# Substitutions in an antibody Fv directed at a cytochrome c oxidase subunit

The target was a cytochrome c oxidase subunit from Pentapetalae, possibly a single domain of it.

Target sequence: MAEIELKTAPADFRFPTTNQTRHCFTRYIEFHRCLAAKGEESVDCAKFAKYYRSLCPGEWVERWNEQRENGSFPGPL

Starting Fv, numbered sequentially along each chain: VH: QVQLQQSGAELVKPGASVKISCKASGVTFTDNTYNWVKQRPGKGLEWIGQIFILEDVINYNGKFKGKATLTADKSSSTAYMQLSSLSSEDSAVYFCARQDLKLGPGNMAYWGQGTSVTVSS VL: DIQMTQTTSSLSASLGDRVTISCRASQDLKKYVNWYQQKPDGTVKLLIYYANKLASGVPSRFSGSGSGTDYSLTISNLEQEDIATYFCQQVFSANITFGGGTKLEIK

Here is the predicted structure of the unmutated complex.
């Protein structure tokens, strides 16, 4: 399992304030890395989706989806 | 089918503690988040907190930090909430609820029957 | 914390009516709003998720709408079994909050 080093703009996920923040962000990254490796339609990534959906509020997912689309996502994808 | 069975009603004295259980059946217990909700008569629903069982990740409503403690026992598929230093304001019905992961974040698709806690002096 | 306001605490209507229950948020929720029904016996059921999507097994006379800060639940063709209290819930922020509830009674 690779250690994740993060750089962020104003919403500063480099310094998670809760255990929820850290686990949510990690599982979100794992899901999207899985899709990149196996394809957007792969069912093999379902467990990672399940995990981030158990942890992440809508605000964080919305922000990260937007950041991925415009190239500003702060995590290692 | 998903079923959440909560422990029975509690009558307790001020200053005591109580531990409420929520046993899940018909689903995998560990891969989901379980929420706890308080309902006093006339006050509506208050979210207490949640626990993601697999990783033991807990998030509390700040109002309930120090009042509620969320735990789980994976071997019995049971989530627990302990309430400490009970006062009359803690008299309420307490629900556990499980997310359906297909329905987006924070949803409470499956509810237990509720546990009545009465704090009497 | 995000406040969810249901200004109507109690609502009375006739069978067959169309009823709309409102919920206002203190900030833009980007449709991360759910609706719940609590029957008089205390049982709670998810009706609507993501502002307008119907949960499994929920009758099609229930619908949800809204965006931004304003959301609503509509019940068309009101039936006796719809006597309940209805709660909105925001799931946009990590600190989940509910509206105060709207009790629906049938005349």
């Amino acid at each position: 399992m690779a250690e994740i080093e993060l750089k962020t703009a104003p919403a500063d996920f480099r310094f998670p304030t809760t255990n929820q923040t850290r686990h949510c962000f990690t599982r979100y990254i794992e899901f999207h890395r899985c899709l990149a490796a196996k394809g957007e339609e792969s069912v093999d990534c379902a467990k990672f989706a399940k995990y981030y959906r158990s942890l992440c509020p809508g605000e964080w997912v919305e922000r990260w989806n937007e950041q991925r689309e415009n190239g500003s996502f702060p995590g290692p994808l | 089918q998903v079923q959440l069975q909560q422990s029975g009603a509690e009558l307790v004295k001020p200053g005591a503690s109580v531990k409420i259980s929520c046993k899940a059946s018909g689903v995998t217990f560990t891969d989901n988040t379980y929420n706890w909700v308080k309902q006093r008569p006339g006050k509506g629903l208050e979210w207490i907190g949640q626990i993601f069982i697999l990783e033991d990740v807990i998030n509390y409503n700040g109002k309930f930090k120090g009042k509620a403690t969320l735990t789980a026992d994976k071997s019995s598929s049971t989530a627990y909430m302990q309430l400490s230093s009970l006062s009359s304001e803690d008299s309420a019905v307490y629900f556990c609820a499980r997310q359906d992961l297909k329905l987006g974040p924070g949803n409470m698709a499956y509810w237990g029957q509720g546990t009545s806690v009465t704090v009497s002096s | 914390d995000i406040q969810m306001t249901q200004t109507t605490s109690s609502l009375s209507a006739s069978l067959g009516d169309r009823v709309t229950i409102s919920c206002r948020a203190s900030q833009d929720l980007k449709k991360y709003v759910n609706w719940y029904q609590q029957k008089p016996d205390g049982t709670v059921k998810l009706l609507i998720y993501y502002a307008n999507k119907l949960a499994s097994g929920v009758p099609s006379r229930f619908s949800g709408s809204g965006s931004g800060t304003d959301y609503s639940l509509t019940i068309s063709n009101l039936e006796q079994e719809d006597i309940a209290t209805y709660f909105c819930q925001q799931v946009f922020s990590a600190n989940i909050t509910f509206g105060g509830g709207t009790k629906l009674e049938i005349k």

All structures and outcomes described here were computed rather than measured.

## Mutant 1

For binding to the target, VL Y32G was predicted to be highly detrimental. In the starting design, Tyr32 of CDR-L1 lay against target Gly58 and Glu62 and hydrogen-bonded to the glutamate. Glycine has no side chain to do either job, which may explain why the mutant could not be placed reliably on the target. The starting design remained the current lead.

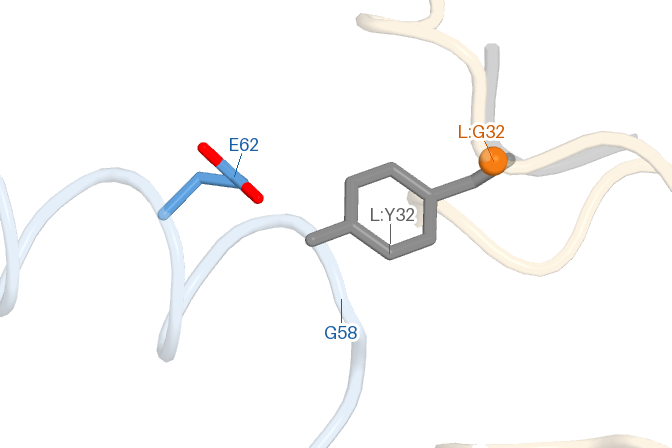
VL Y32G beside target Gly58 and Glu62, with the old side chain in gray, the new residue in orange and the target residues in blue. Dashes in these pictures mark polar contacts in a single prediction; the text follows the consensus of the predictions, so the two can differ.

## Mutant 2

As a result of VH E55Q + VL V91W + VL A94S, predicted affinity decreased sharply. VH Glu55 in CDR-H2 had formed a salt bridge with target Arg27 and a hydrogen bond to His23. In CDR-L3, Val91 had bonded backbone to backbone with target Gly58, while Ala94 only grazed the surface. No dependable complex emerged. Lost charge or the bulk of tryptophan could have been responsible.

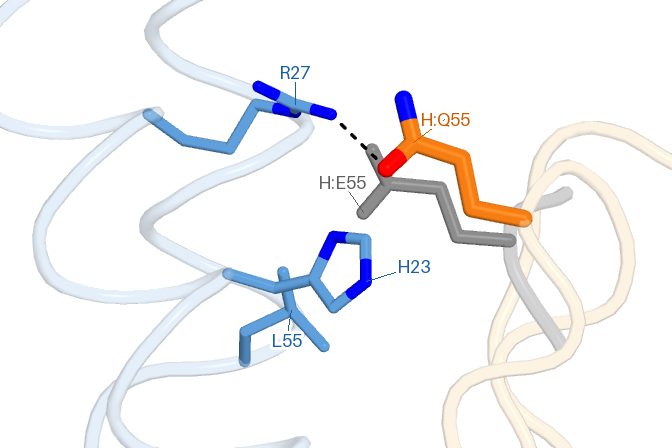
VH E55Q with target His23, Arg27 and Leu55.

## Mutant 3

Under VH E55T + VH V57K, modelled affinity moved steeply downward, and the binding geometry became uncertain. Threonine could not supply the charge that had paired VH Glu55 with target Arg27. VH Val57 had nestled against target Gln20, His23 and Leu55, a partly nonpolar site that probably suited a long, charged lysine poorly.

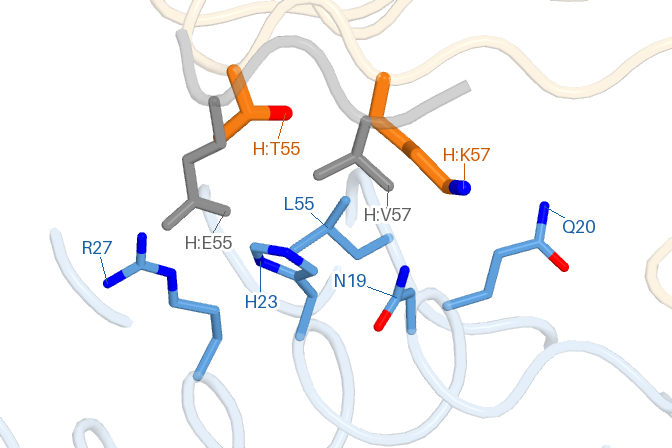
VH E55T + VH V57K with target Asn19, Gln20, His23, Arg27 and Leu55.

## Mutant 4

Once VH F52Q + VL A94D was in the sequence, expected affinity was lower. The ring of VH Phe52 in CDR-H2 had covered target Tyr51, Ser54 and Leu55, and VL Ala94 had sat near target Pro57 and Trp60. Both substitutions brought polar groups to largely nonpolar surroundings, a plausible cost, although no trustworthy structure was obtained to support this.

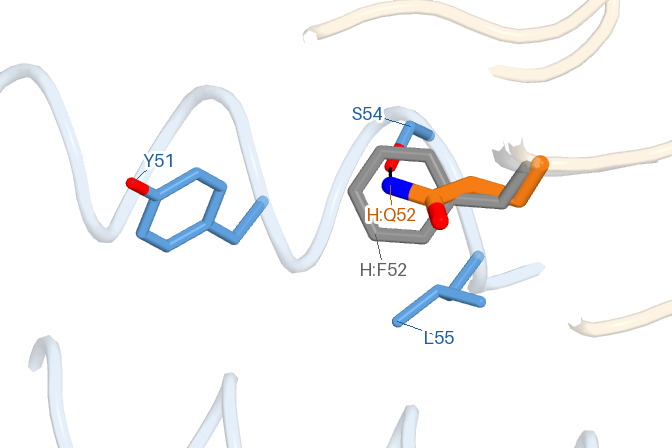
VH F52Q with target Tyr51, Ser54 and Leu55.

## Mutant 5

When the binder underwent VH E55D + VH K102D, its complex was predicted to form more readily. The shorter VH Asp55 kept the contacts with target His23 and Arg27. In CDR-H3, Lys102 had made no lasting contact, whereas Asp102 formed a salt bridge with target Lys50. Charge reversal beside that lysine was a likely contributor, though it was not tested alone. This mutant became the current lead.

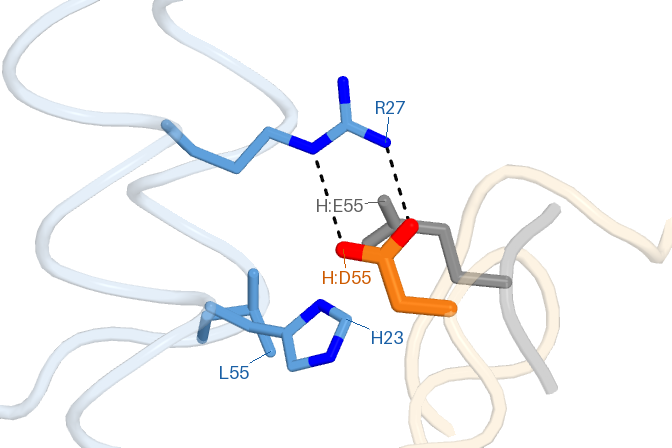
VH E55D with target His23, Arg27 and Leu55.

## Mutant 6

The VH P105Y mutant was compared with the current lead, and its predicted binding was judged better. Pro105 in CDR-H3 had rested only on target Pro57. Tyrosine spread across target Leu55, Cys56 and Pro57, hydrogen-bonded to Gln20, and made a main-chain hydrogen bond with Arg53. Its greater reach, and perhaps the backbone NH that proline lacks, seemed to account for the gain. The substitution was carried forward.

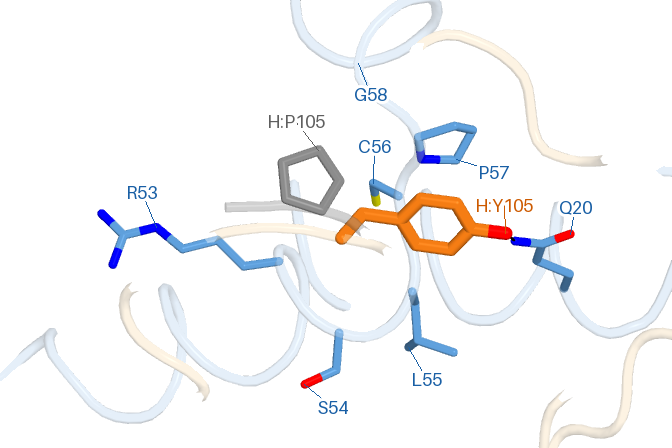
VH P105Y with target Gln20 and the stretch from Arg53 to Gly58.

## Mutant 7

As far as computed binding went, VH L101P + VL K30R was beneficial. Proline in CDR-H3 leaned on target Lys50 as leucine had, and VH Asp31 now packed there too. In CDR-L1, Lys30 of the current lead had merely touched target Glu62, but arginine formed salt bridges with both Glu62 and Glu66. Its broad guanidinium group is well suited to spanning acids one helical turn apart. Either substitution could have helped, and both were kept.

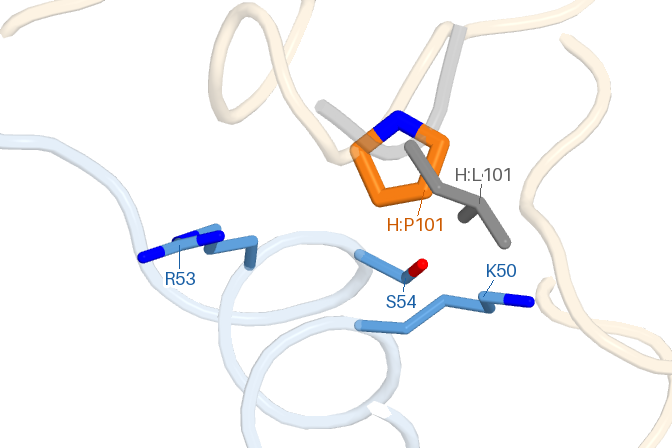
VH L101P with target Lys50, Arg53 and Ser54.

## Mutant 8

As a result of VH Y105A + VL A94Y, computed affinity decreased. VH Ala105 retained only target Pro57 from the tyrosine's many partners, while VL position 94 shifted its contact from target Trp60 to Pro57. VH Gln99 regained a hydrogen bond to the backbone of target Arg53, but these adjustments apparently did not make up for the losses.

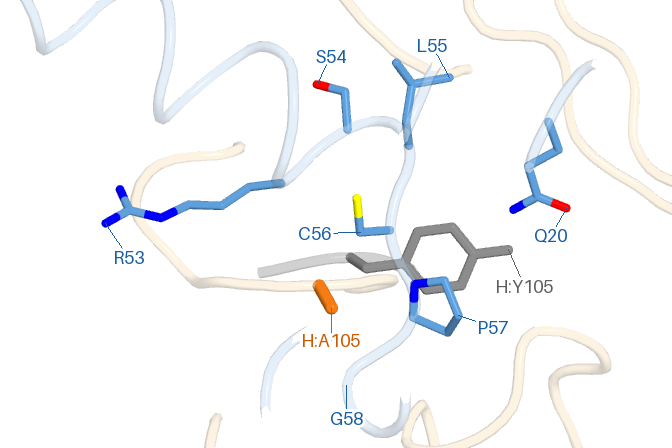
VH Y105A with target Gln20 and the stretch from Arg53 to Gly58.

## Mutant 9

Under VH N59Y + VH Y105V + VL F92R, predicted affinity moved downward. Target Gln20 lost its hydrogen bonds from both VH Asn59 in CDR-H2 and VH Tyr105. VL Arg92 in CDR-L3 preserved the backbone bonds and added a salt bridge to target Glu62, but no longer covered Gly58. VL Tyr32 also stopped packing against target Glu62, and VH Asp31 disengaged from target Lys50. The decline could not be assigned to one substitution.

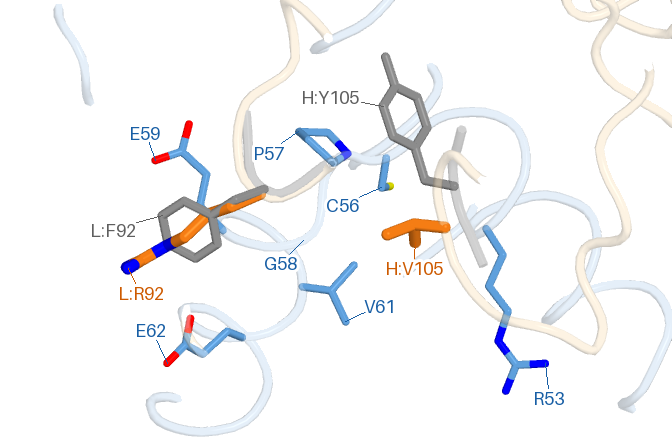
VH Y105V + VL F92R with target residues including Arg53, Pro57, Glu59 and Glu62.

## Mutant 10

With VH T33S + VH F52L + VL F92I in the sequence, modelled affinity was much lower. Ser33 in CDR-H1 lost threonine's hydrogen bond to the backbone of target Ser54, although VH Asn32 and Gln99 picked up bonds to that residue. VH Leu52 reached only target Leu55, and VL Ile92 ceased to pack against target Gly58. Aliphatic side chains seemed to be poor replacements for the two flat rings, though the three effects were not separated.

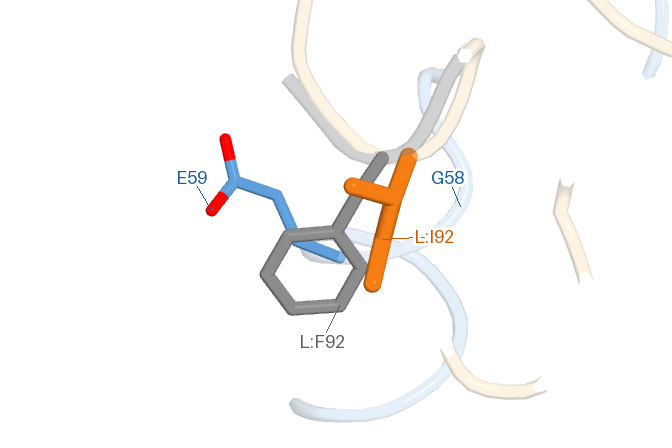
VL F92I with target Gly58 and Glu59.

## Mutant 11

After the binder underwent VL Y32S + VL V91L, the complex was expected to form less readily. Serine kept a hydroxyl but was apparently too short to reach target Gly58 and Glu62. VL Leu91 lost the main-chain hydrogen bond to target Gly58, so both substituted positions loosened their hold on the same patch.

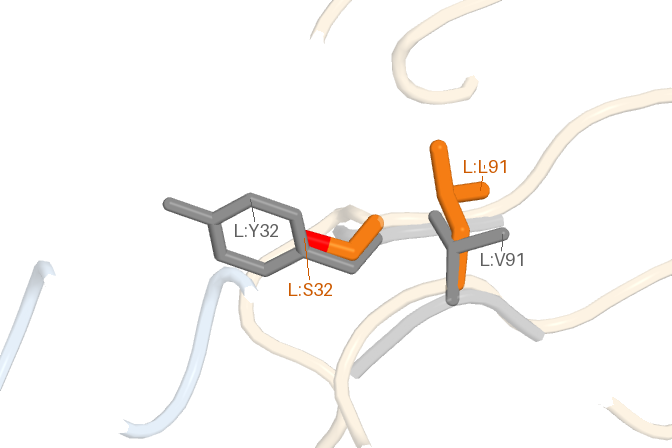
VL Y32S + VL V91L, with the old binder superimposed on the new pose and no target residue near enough to draw.

## Mutant 12

Set against the current lead, VH D56G + VH Y105V + VL V91T was judged better in predicted binding. Asp56 in CDR-H2 had only brushed target Asn19, and glycine made no stable contact. VH Val105 gave up tyrosine's hydrogen bonds but fitted against target Arg53, Cys56 and Pro57, while VL Thr91 kept the backbone bond to target Gly58.

Elsewhere, VH Gln99 bonded to the target's Arg53 backbone, VL Ala94 met target Pro57, and VH Asp31 left target Lys50. These exchanges did not clearly explain the gain, and glycine may have eased the loop's conformation. All three substitutions entered the current lead.

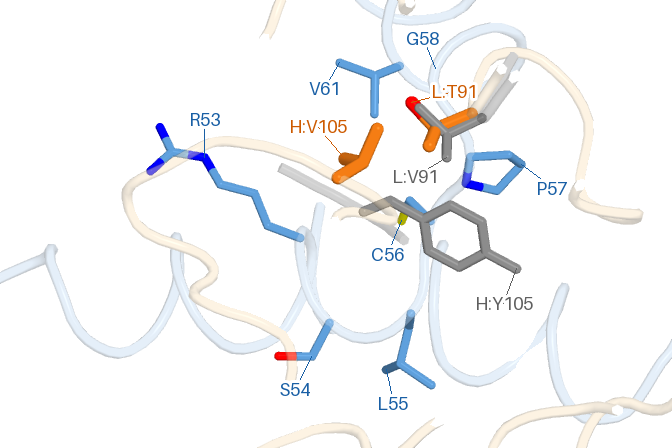
VH Y105V + VL V91T with target Arg53 through Gly58 and Val61.

## Mutant 13

For target binding, the reversion VH P101L was computed to be detrimental. Leucine actually touched more of the target, adding Arg53 and Ser54 to Lys50 and making a backbone hydrogen bond to Arg53. Contacts therefore did not explain the result. Proline's restricted backbone may have held CDR-H3 in a favorable shape.

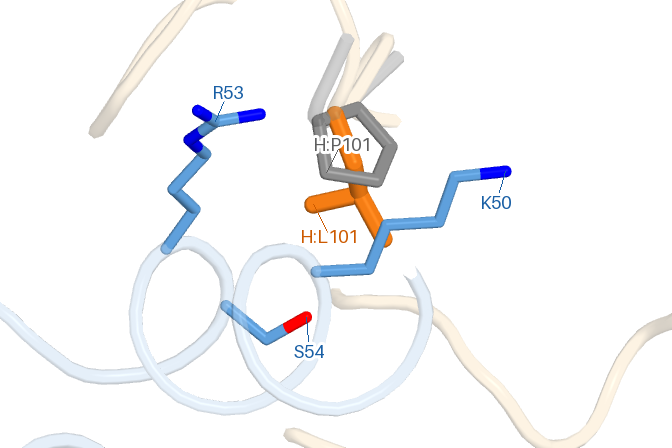
VH P101L with target Lys50, Arg53 and Ser54.

## Mutant 14

As a result of VH D55G, expected affinity decreased. Glycine removed the salt bridge to target Arg27, along with the hydrogen bond and packing at His23. Because this substitution stood alone, it gave the clearest indication that an acidic side chain suited this basic patch.

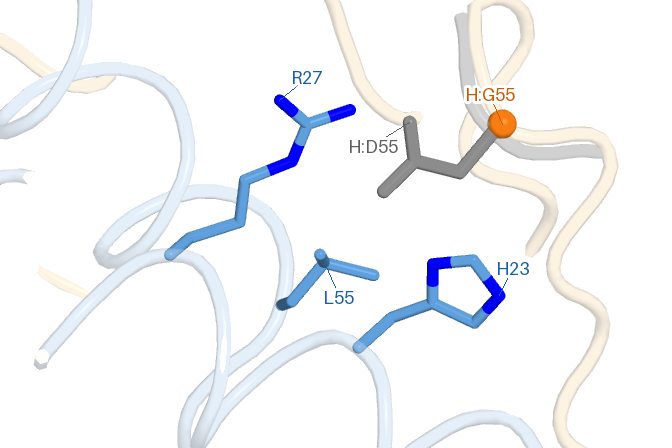
VH D55G with target His23, Arg27 and Leu55.

## Mutant 15

Under VL T91V, predicted affinity hardly moved, and the current lead kept threonine. The two similarly shaped, β-branched residues both supported the main-chain bond to target Gly58. The hydroxyl thus seemed dispensable, suggesting that mutant 12 owed its gain mainly to one or both VH substitutions.

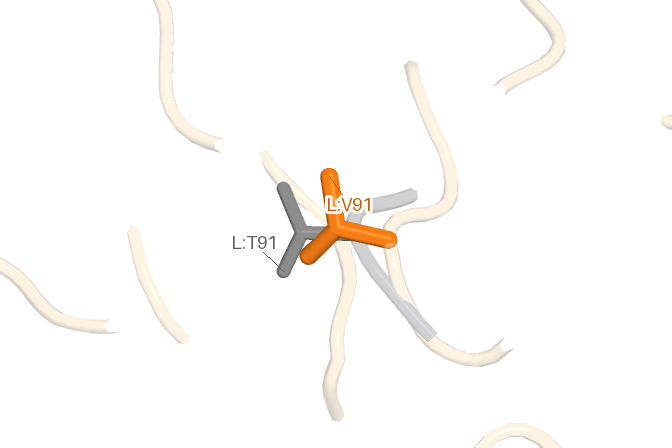
VL T91V, with no target residue near enough to draw.

## Mutant 16

Once VH D31E + VH G104R was in place, computed affinity was essentially unchanged. The longer Glu31 in CDR-H1 reached target Tyr51, packing and hydrogen-bonding there. Arg104 in CDR-H3 only skimmed target Arg53, as glycine had, and the VH Pro101 backbone gained a bond to that residue. The added contacts brought no evident benefit, and neither substitution was kept.

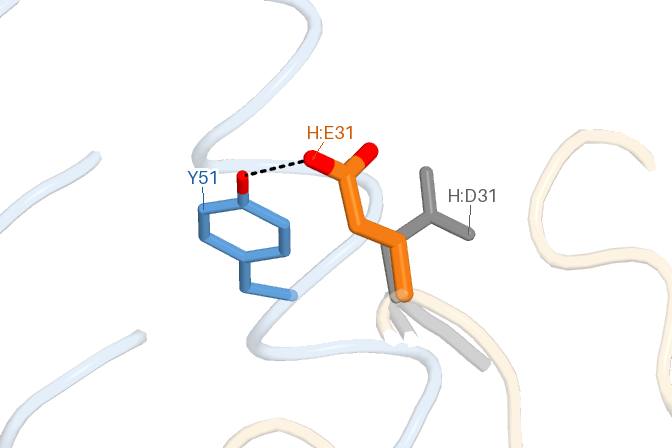
VH D31E with target Tyr51, the old binder superimposed on the new pose.

## Mutant 17

When the binder underwent VH T33Y + VH Q99T + VL Y32S, its complex was predicted to form far less readily, and no reliable arrangement was found. VH Thr33 and Gln99 had hydrogen-bonded to the target backbone at Ser54 and Arg53, respectively. Such bonds depend on side-chain length, so a bulkier and a shorter replacement may have broken them, compounding the loss of the VL Tyr32 ring.

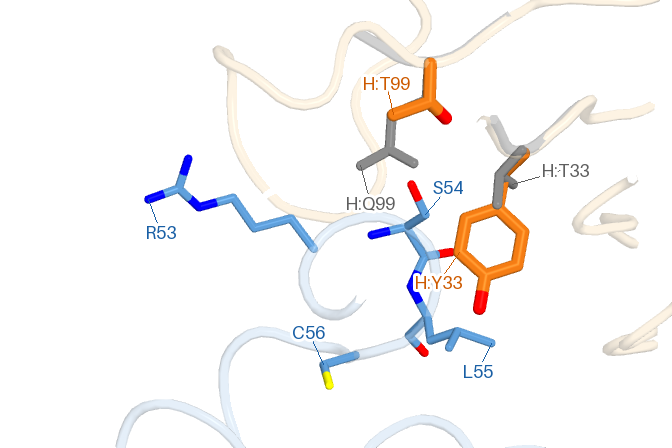
VH T33Y + VH Q99T, superimposed on the earlier design's pose, with target Arg53 through Cys56.

## Mutant 18

The VH P101I + VL S93T mutant was weighed against the current lead, and its modelled binding was judged worse. VH Ile101 added a contact with target Arg53, while Thr93 in CDR-L3 stayed at the margin near target Pro57 and Glu59. As with leucine, extra packing seemed not to compensate for losing proline, although the VL substitution could have contributed.

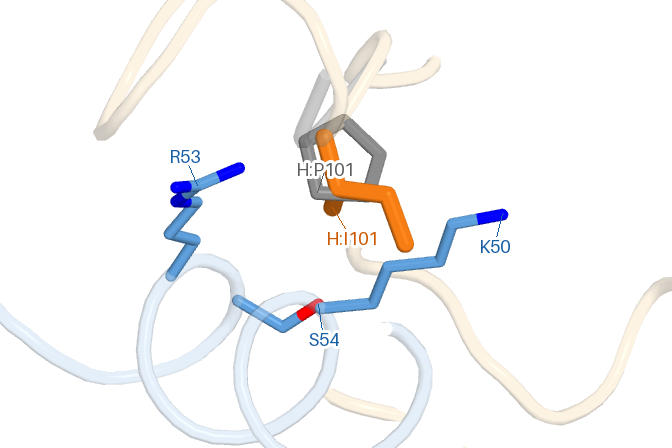
VH P101I with target Lys50, Arg53 and Ser54.

## The resulting design and the target's preferences

Mutant 12 was the best design overall, with far better predicted binding than the start. It carried VH E55D + D56G + L101P + K102D + P105V and VL K30R + V91T.

Final sequence: VH: QVQLQQSGAELVKPGASVKISCKASGVTFTDNTYNWVKQRPGKGLEWIGQIFILDGVINYNGKFKGKATLTADKSSSTAYMQLSSLSSEDSAVYFCARQDPDLGVGNMAYWGQGTSVTVSS VL: DIQMTQTTSSLSASLGDRVTISCRASQDLRKYVNWYQQKPDGTVKLLIYYANKLASGVPSRFSGSGSGTDYSLTISNLEQEDIATYFCQQTFSANITFGGGTKLEIK

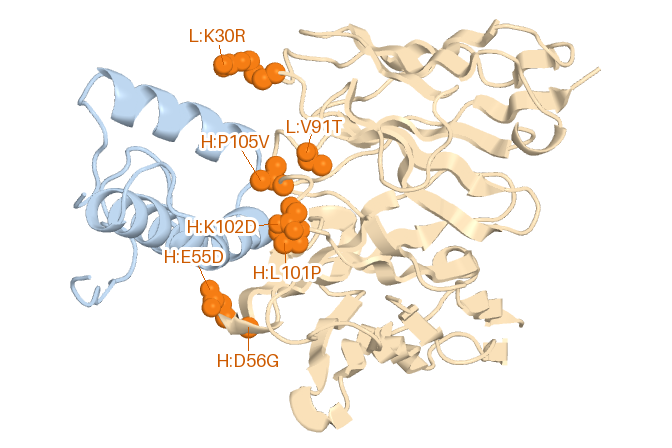
The final complex, with the target in pale blue, the binder in pale orange and the side chains that differ from the start as orange spheres.

The predictions favored a nonpolar center flanked by complementary charges. In the center, they preferred phenylalanine at VH 52 over target Tyr51, Ser54 and Leu55, valine at VH 57, and valine or tyrosine at VH 105 against target Cys56 and Pro57. On one flank, an acid at VH 55 met target His23 and Arg27. On the other, VL Arg30 paired with target Glu62 and Glu66, beside the rings of VL Tyr32 and Phe92 over target Gly58.

They also favored proline at VH 101, a small β-branched residue at VL 91, and retention of the hydrogen-bonding VH Thr33, Asn59 and Gln99. Single substitutions supported the preferences for VL Tyr32, VH Asp55, VH Pro101 and tyrosine over proline at VH 105; the rest relied mainly on combined changes. The models argued against shrinking the aromatic residues at VH 52, VL 32 and VL 92, neutralizing VH 55, putting charges on the nonpolar patches, or trading VH Pro101 for a larger aliphatic residue merely to add contacts.